# Reading mutations in an antibody against a DUF3240 protein

The target is a DUF3240 domain-containing protein from Sphingomonadales.

Target sequence: MNRVVLRLSCAAGDADTIAEVLRDHLRAPVHLRREEVLGRDFDDAATGERVAGSLARAAIEVELADGQVASAVEAARTARRRLPFRWRTTAVLDGGRVE

Starting antibody Fv, numbered sequentially along each chain: VH: EVQLVESGGGLVQPGGSLRLSCAASGFTFSDYRMNWVRQAPGKGLEWVGEILGDPPRGTTHYAESVKGRFTISRDDSKNSLYLQMNSLKTEDTAVYYCARADVIYDDSGNLHTYLDPWGQGTTVTVSS VL: DIVMTQTPLSLSVTPGQPASISCKSSQSLTGVFGVILLNWVLQKPGQSPQRLIYEASNRFSGVPDRFSGSGSGTDFTLKISRVEAEDVGVYYCMQDYRLITFGQGTKLEIK

Computed backbone of the complex, before any changes:
Amino acid sequence: MNRVVLRLSCAAGDADTIAEVLRDHLRAPVHLRREEVLGRDFDDAATGERVAGSLARAAIEVELADGQVASAVEAARTARRRLPFRWRTTAVLDGGRVE
Amino acid sequence: EVQLVESGGGLVQPGGSLRLSCAASGFTFSDYRMNWVRQAPGKGLEWVGEILGDPPRGTTHYAESVKGRFTISRDDSKNSLYLQMNSLKTEDTAVYYCARADVIYDDSGNLHTYLDPWGQGTTVTVSS
Amino acid sequence: DIVMTQTPLSLSVTPGQPASISCKSSQSLTGVFGVILLNWVLQKPGQSPQRLIYEASNRFSGVPDRFSGSGSGTDFTLKISRVEAEDVGVYYCMQDYRLITFGQGTKLEIK
């Protein structure tokens, strides 16, 4: 089964809730960081962000099986309350934990 | 200039149904998360539910006390918010407000939400 | 659900004297990026609720500077430095961290 990293860019106010749902759904560590996005497509931007020309977002990352991506994205969708989010996956070629 | 006006309240028997409307003006309605909040006579505010400004989906969330009985919907072409109330109980007697979830940014660029404006309310009485 | 608990539930104040209202949440309202998702709302007699304070301490435009909010985590306070007759009403704390819940309200009256 192939492993991927799901990366989500969402409103900062949704980050805790989306991360919690993903952690519970996948039983996996979830990584969060703040980002500013200089957007080309402001359709999902709040009015203030459109004026400023940048998107204040949180990045959420979690490793999962590629077969889990659809259900993980749906869980995130149901937890989202403020702004649309963007997501993508990238393949994991190798990984591990060193003690 | 930003206004919300509720309508459709009235007297209904337990087990009955009622549909409330909220007419919005003065803002781009489709951009905003909208809320229903109720206030029983002599009691405090109780959040009923929300519907997101995420066309075409219109994602909803509900308080546990009304889940399965109430349905929130919106018609963005008519700038209107709706609350369908089924299987009404005497405990549902209240003034029902619609409220917009407006946004403000802090100095760090974080988005905050708050309820403004509120409508003037419409009264629902559930009584035998 | 996040439970919001206000004290006192009723407050009678002589004009010009201070007032203080406490709000406690059953869970922290501070997000991972330090955003505090706690608002204060005022309902004057016979009126709809209106905005007062966002992010625990920030006054909205048009709110007098005698109102101040403070707190973080689970403990929050609204203070009025000198109560005036127009301040009569019911004050609610409100969280928007996990859906929305309100405190029970604190009724402020003038003696």

All structures and binding effects here are computed predictions, not measurements.

## Mutant 1

Arginine goes in place of heavy Leu52, which rests against target Arg80 and Arg81, and tyrosine in place of light Phe33, which nestles among target Ala12, Ala15, Arg33, Arg34 and Ala58. Is this expected to enhance or reduce affinity?

Prediction: Reduce it greatly. No reliable bound structure emerges. Charge repulsion or a poorly accommodated hydroxyl could be responsible.

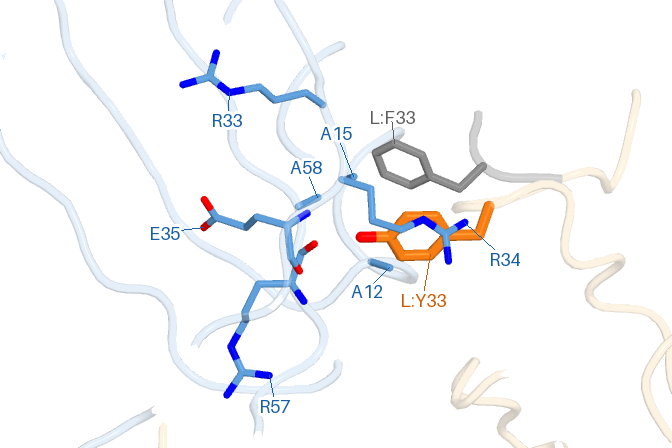
Tyrosine (orange) in place of light Phe33 (gray), overlaid on the lead's pose, with target Ala12, Ala15, Arg34 and Ala58 (blue). Throughout, dashed lines are the polar contacts of just the one model drawn; the text counts only contacts that most of the models share.

## Mutant 2

The starting design remains the current lead. Its heavy Glu50 forms a salt bridge with target Arg81. True or false: aspartate in its place would favor modelled binding.

Prediction: False; it disfavors binding. The pose is uncertain, but since the charge is preserved, shorter reach is the likely problem.

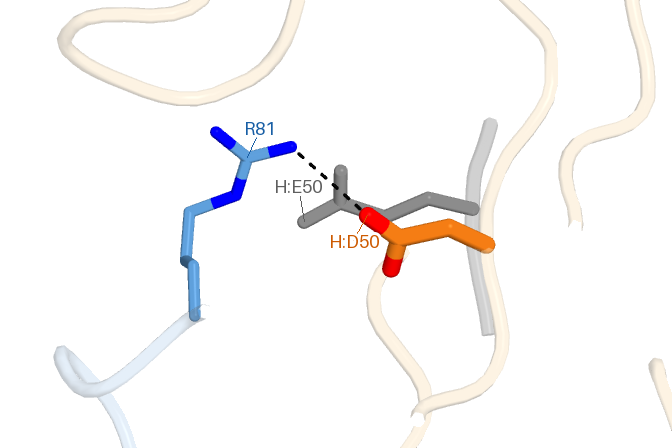
Aspartate in place of heavy Glu50, with target Arg81.

## Mutant 3

Lysine replaces heavy Tyr105, which lies against target Ala46, Gly48 and Glu49. Aspartate replaces light Phe33, and tyrosine replaces light Leu99, which touches target Arg81. Does predicted binding strengthen?

Prediction: No, it gets much weaker. The antibody cannot be placed reliably, perhaps because it gives up aromatic packing in both chains.

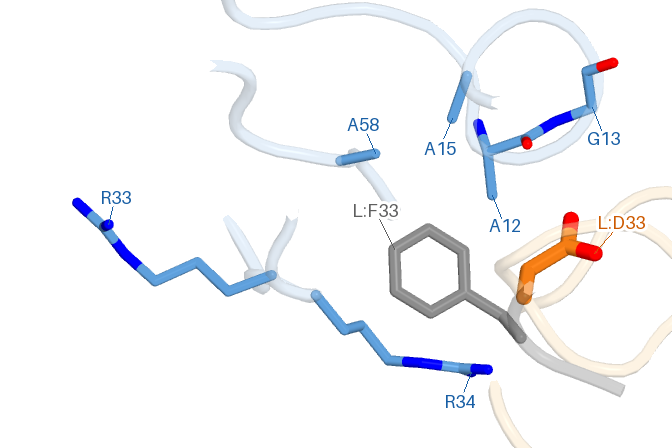
Aspartate in place of light Phe33, overlaid on the lead's pose, with target Ala12, Ala15 and Ala58.

## Mutant 4

In the light chain, tyrosine replaces Gly31, asparagine replaces Val32 and glutamate replaces Asp96. Gly31 grazes target Asp16; Val32 contacts target Asp16 and Leu32; Asp96 forms salt bridges and backbone hydrogen bonds with target Arg81 and Arg82. A help, a hindrance or neither?

Prediction: A large hindrance, with no dependable pose. Added bulk or polarity may spoil a close fit.

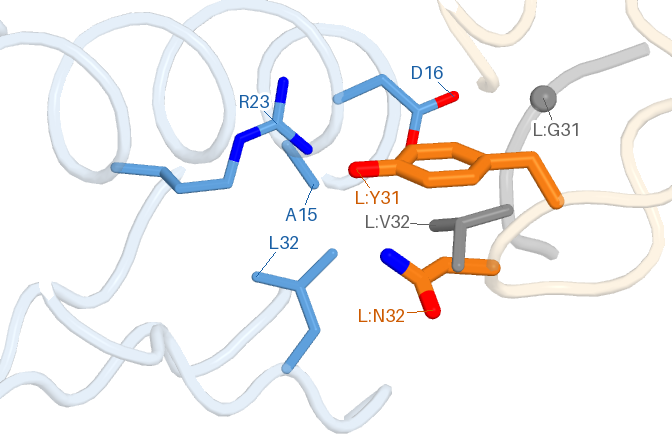
Asparagine and tyrosine in place of light Val32 and Gly31, with target Asp16 and Leu32.

## Mutant 5

Serine replaces heavy Thr59, which hydrogen-bonds to target Arg77. Histidine replaces the packing ring of heavy Tyr105, and arginine the salt-bridging light Asp96. Could this cost some grip?

Prediction: Yes, the modelled grip loosens sharply. The geometry is unresolved, but reversing a charge beside target Arg81 and Arg82 plausibly turns attraction into repulsion.

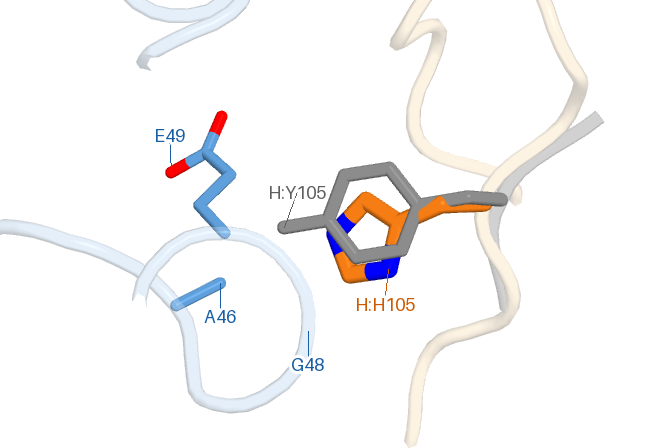
Histidine in place of heavy Tyr105, overlaid on the lead's pose, with target Ala46, Gly48 and Glu49.

## Mutant 6

Valine replaces heavy Leu52, beside target Arg80 and Arg81. Glycine replaces heavy Arg57, which has no lasting target contact, and leucine replaces light Ile100, which brushes target Arg81. Is affinity expected to rise or fall?

Prediction: Neither, so the lead stands. Valine only grazes target Arg81, and in a shifted pose heavy Glu50 pairs with target Arg80 instead, possibly compensating.

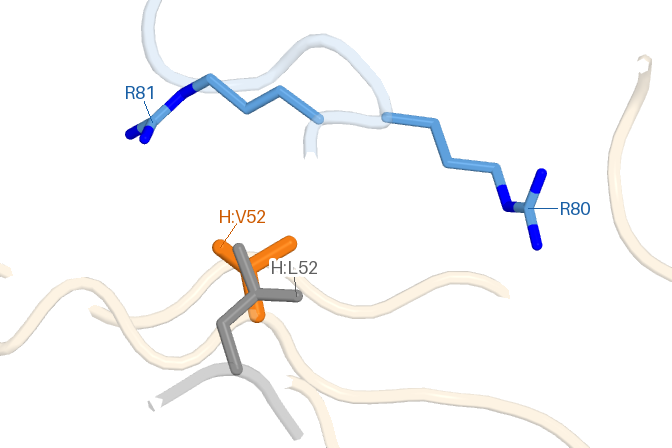
Valine in place of heavy Leu52, with target Arg80 and Arg81.

## Mutant 7

In the heavy chain, tryptophan replaces Arg33, near target Arg81 and Arg82; glutamate replaces Asp54, salt-bridged to target Arg80; and phenylalanine replaces Asn110, hydrogen-bonded to target Arg34. True or false: computed binding benefits.

Prediction: False; it suffers greatly, leaving no trustworthy pose. Bulky rings and disturbed polar contacts may outweigh any relief from repulsion.

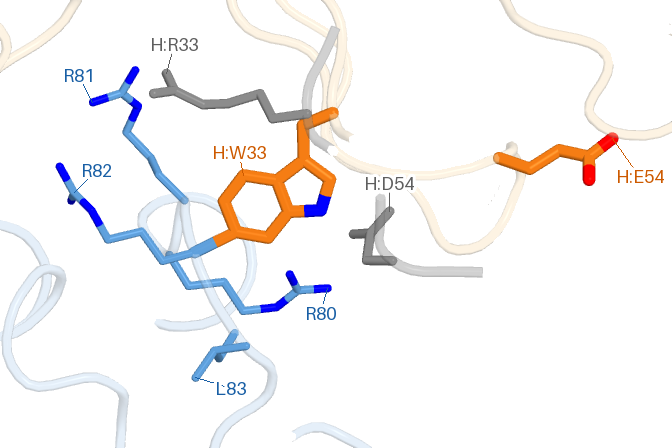
Tryptophan and glutamate in place of heavy Arg33 and Asp54, with target Arg80, Arg81 and Arg82.

## Mutant 8

Histidine goes in place of heavy Tyr105, which packs around target Gly48, and lysine in place of light Leu99, against target Arg81. Does predicted binding strengthen?

Prediction: No, it weakens. The new contacts are uncertain, though histidine offers less packing surface and lysine may repel the arginine.

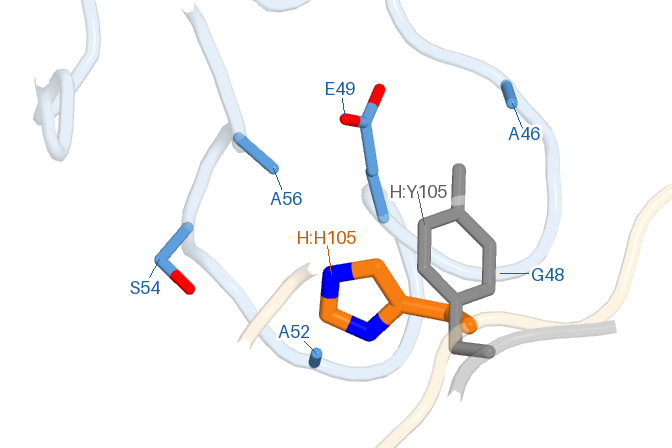
Histidine in place of heavy Tyr105, with target Ala46, Gly48 and Glu49.

## Mutant 9

Asparagine replaces heavy Ser108, which has a backbone hydrogen bond with target Arg34, and serine replaces light Asp96, the partner of target Arg81 and Arg82. What is your verdict?

Prediction: A major hindrance. No convincing complex emerges; the likeliest cause is that neutral serine cannot form salt bridges.

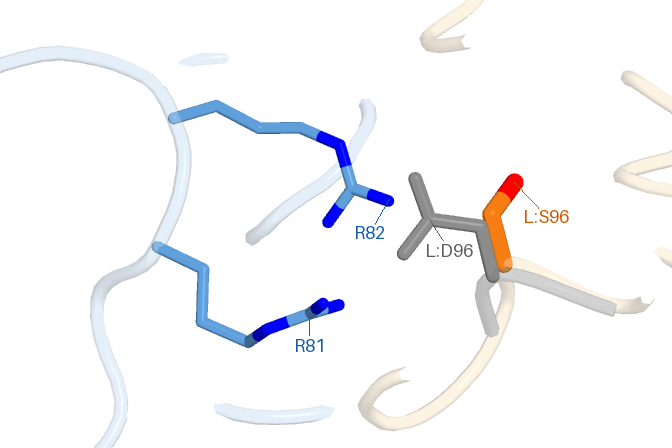
Serine in place of light Asp96, overlaid on the lead's pose, with target Arg81 and Arg82.

## Mutant 10

Glutamine replaces heavy Thr113, which skims target Arg82, and aspartate replaces light Phe33 in the target's alanine-lined patch. Could the grip suffer?

Prediction: Yes, the computed grip loosens greatly and the pose is unclear. As in mutant 3, a small charged group probably substitutes poorly for the ring, although neither mutant isolates it.

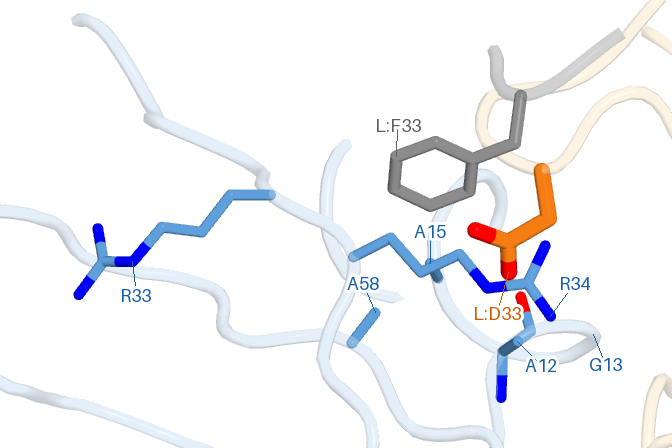
Aspartate in place of light Phe33, with target Ala12, Ala15 and Ala58.

## Mutant 11

Aspartates replace heavy Gly109, which grazes target Ala56, and heavy Leu111, which leans on target Leu83. Phenylalanine replaces light Leu37, just touching target Arg82. Is this expected to enhance or reduce affinity?

Prediction: Enhance it, and this mutant becomes the current lead. Heavy Arg33 gains a hydrogen bond to the backbone of target Arg81, and heavy Thr113 to target Arg82. Light Phe37 brushes target Gly13 and Arg82. Yet the aspartates sit near like charges, target Glu36 and Glu49, so the contacts explain the gain only partly.

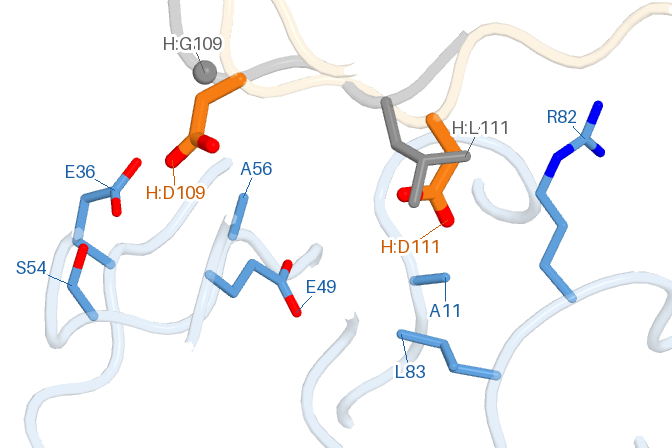
Aspartates in place of heavy Leu111 and Gly109, with target Glu36, Glu49, Ala56 and Leu83.

## Mutant 12

Light Val35 scarcely reaches target Arg34. True or false: isoleucine in its place would favor modelled binding.

Prediction: True, and the mutation is kept. Isoleucine settles against target Ala12, while heavy Tyr105 gains a hydrogen bond to target Glu49. The extra carbon probably fills a small nonpolar gap.

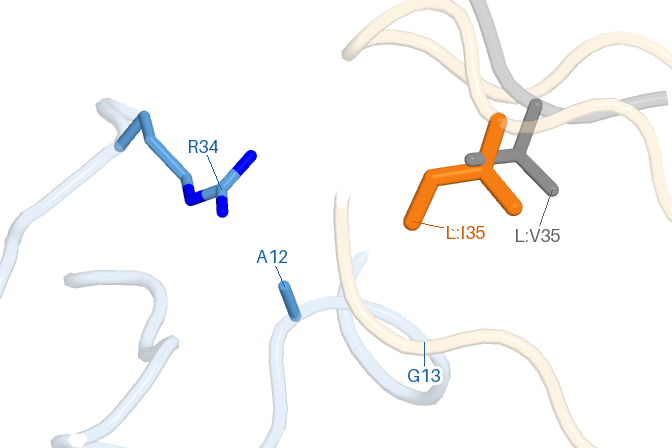
Isoleucine in place of light Val35, with target Ala12, Gly13 and Arg34.

## Mutant 13

Aspartate replaces heavy Asn110, hydrogen-bonded to target Arg34. Glutamate replaces light Leu99, which now meets target Arg81 through both packing and a backbone hydrogen bond. Does predicted binding strengthen?

Prediction: No, it weakens. The aspartate loses steady contact and the glutamate merely brushes target Arg81. Opposite charges apparently need suitable geometry to form a salt bridge.

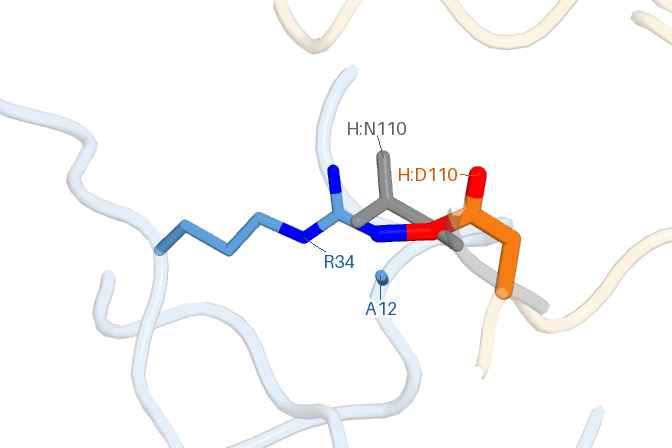
Aspartate in place of heavy Asn110, with target Ala12 and Arg34.

## Mutant 14

Proline replaces heavy Gly53, and glycine returns in place of heavy Asp109. Neither old residue consistently touches the target in the current lead. Help, hindrance or neither?

Prediction: A help, and both carry forward. Heavy Gly109 hydrogen-bonds backbone to backbone with target Ala56, perhaps thanks to its flexibility, although heavy Asp111 and light Leu99 lose hydrogen bonds. Proline makes no steady contact but might stiffen its loop.

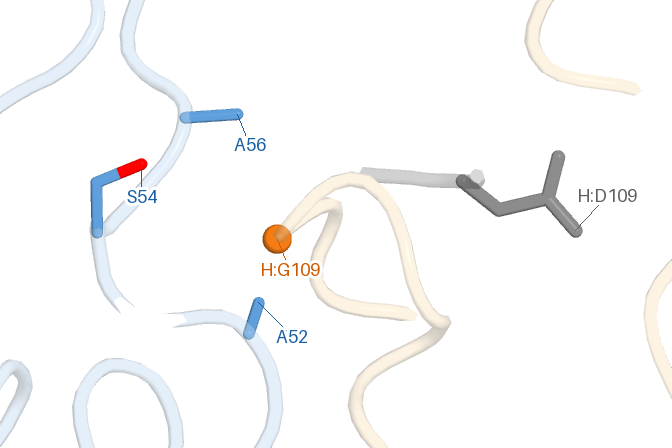
Glycine in place of heavy Asp109, with the previous lead overlaid on the new pose, beside target Ala52, Ser54 and Ala56.

## Mutant 15

Arginine alone goes in place of heavy Leu52, which still rests on target Arg80 and Arg81. Could this cost some grip?

Prediction: Yes, the modelled grip loosens. Arginine hydrogen-bonds to the backbone of target Arg77 and Arg80, but repulsion from their side chains probably outweighs that gain.

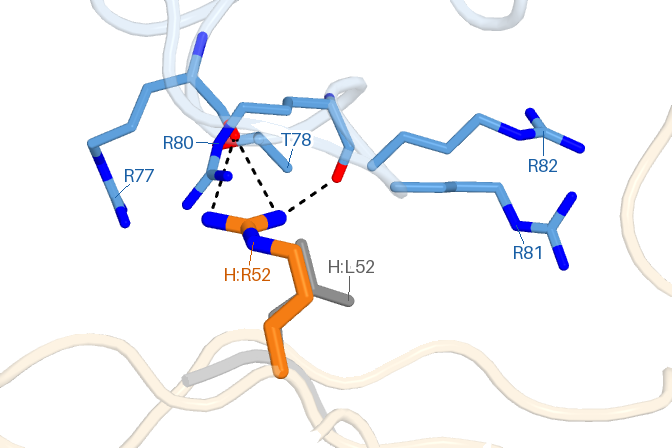
Arginine in place of heavy Leu52, with target Arg77, Arg80 and Arg81.

## Mutant 16

Glutamate replaces heavy Ala101, which lacks stable target contact; proline replaces heavy Asp107, which grazes target Ala52; and phenylalanine replaces light Tyr97, hydrogen-bonded to target Asp16. Is affinity expected to rise or fall?

Prediction: Fall. Phenylalanine still touches target Asp16 but lacks the bonding hydroxyl. Heavy Gly109 also loses its backbone bond, and light Asp96 its salt bridge with target Arg81. Any of these losses could contribute.

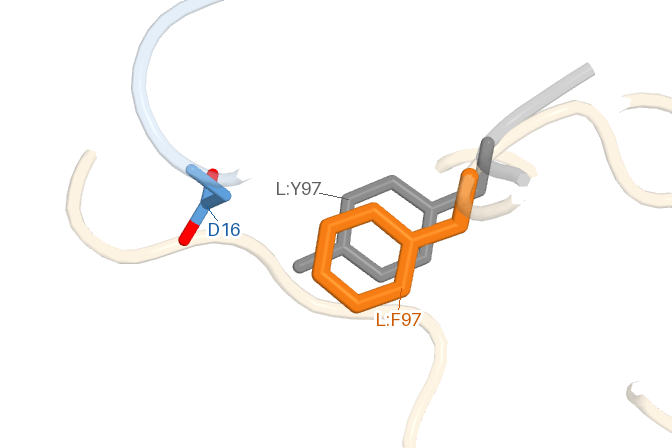
Phenylalanine in place of light Tyr97, with target Asp16.

## What this target wants

The best design overall is mutant 14: VH: EVQLVESGGGLVQPGGSLRLSCAASGFTFSDYRMNWVRQAPGKGLEWVGEILPDPPRGTTHYAESVKGRFTISRDDSKNSLYLQMNSLKTEDTAVYYCARADVIYDDSGNDHTYLDPWGQGTTVTVSS VL: DIVMTQTPLSLSVTPGQPASISCKSSQSLTGVFGIIFLNWVLQKPGQSPQRLIYEASNRFSGVPDRFSGSGSGTDFTLKISRVEAEDVGVYYCMQDYRLITFGQGTKLEIK

It carries heavy Pro53 and Asp111 and light Ile35 and Phe37. Its predicted binding is far better than the start's, with moderate confidence in the interface.

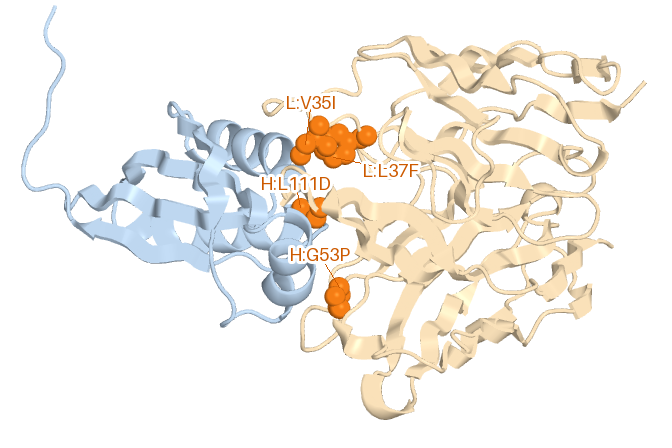
The final complex, target pale blue and antibody pale orange, with side chains that differ from the start as orange spheres.

Around target Arg77 and the Arg80 to Arg82 loop, the predictions favor well-placed acids (heavy Glu50 and Asp54, light Asp96) flanked by nonpolar heavy Leu52 and light Leu99. Near target Ala12, they favor hydrophobic packing by light Phe33 and Ile35. They also support keeping aromatic heavy Tyr105 and the hydrogen bonds from heavy Gly109, heavy Asn110 and light Tyr97 to target Ala56, Arg34 and Asp16, respectively.

Single mutations argue against shortening heavy Glu50 or putting arginine at heavy position 52. Combined mutants suggest, less directly, leaving light Asp96 and Phe33 intact and keeping charges out of light position 99.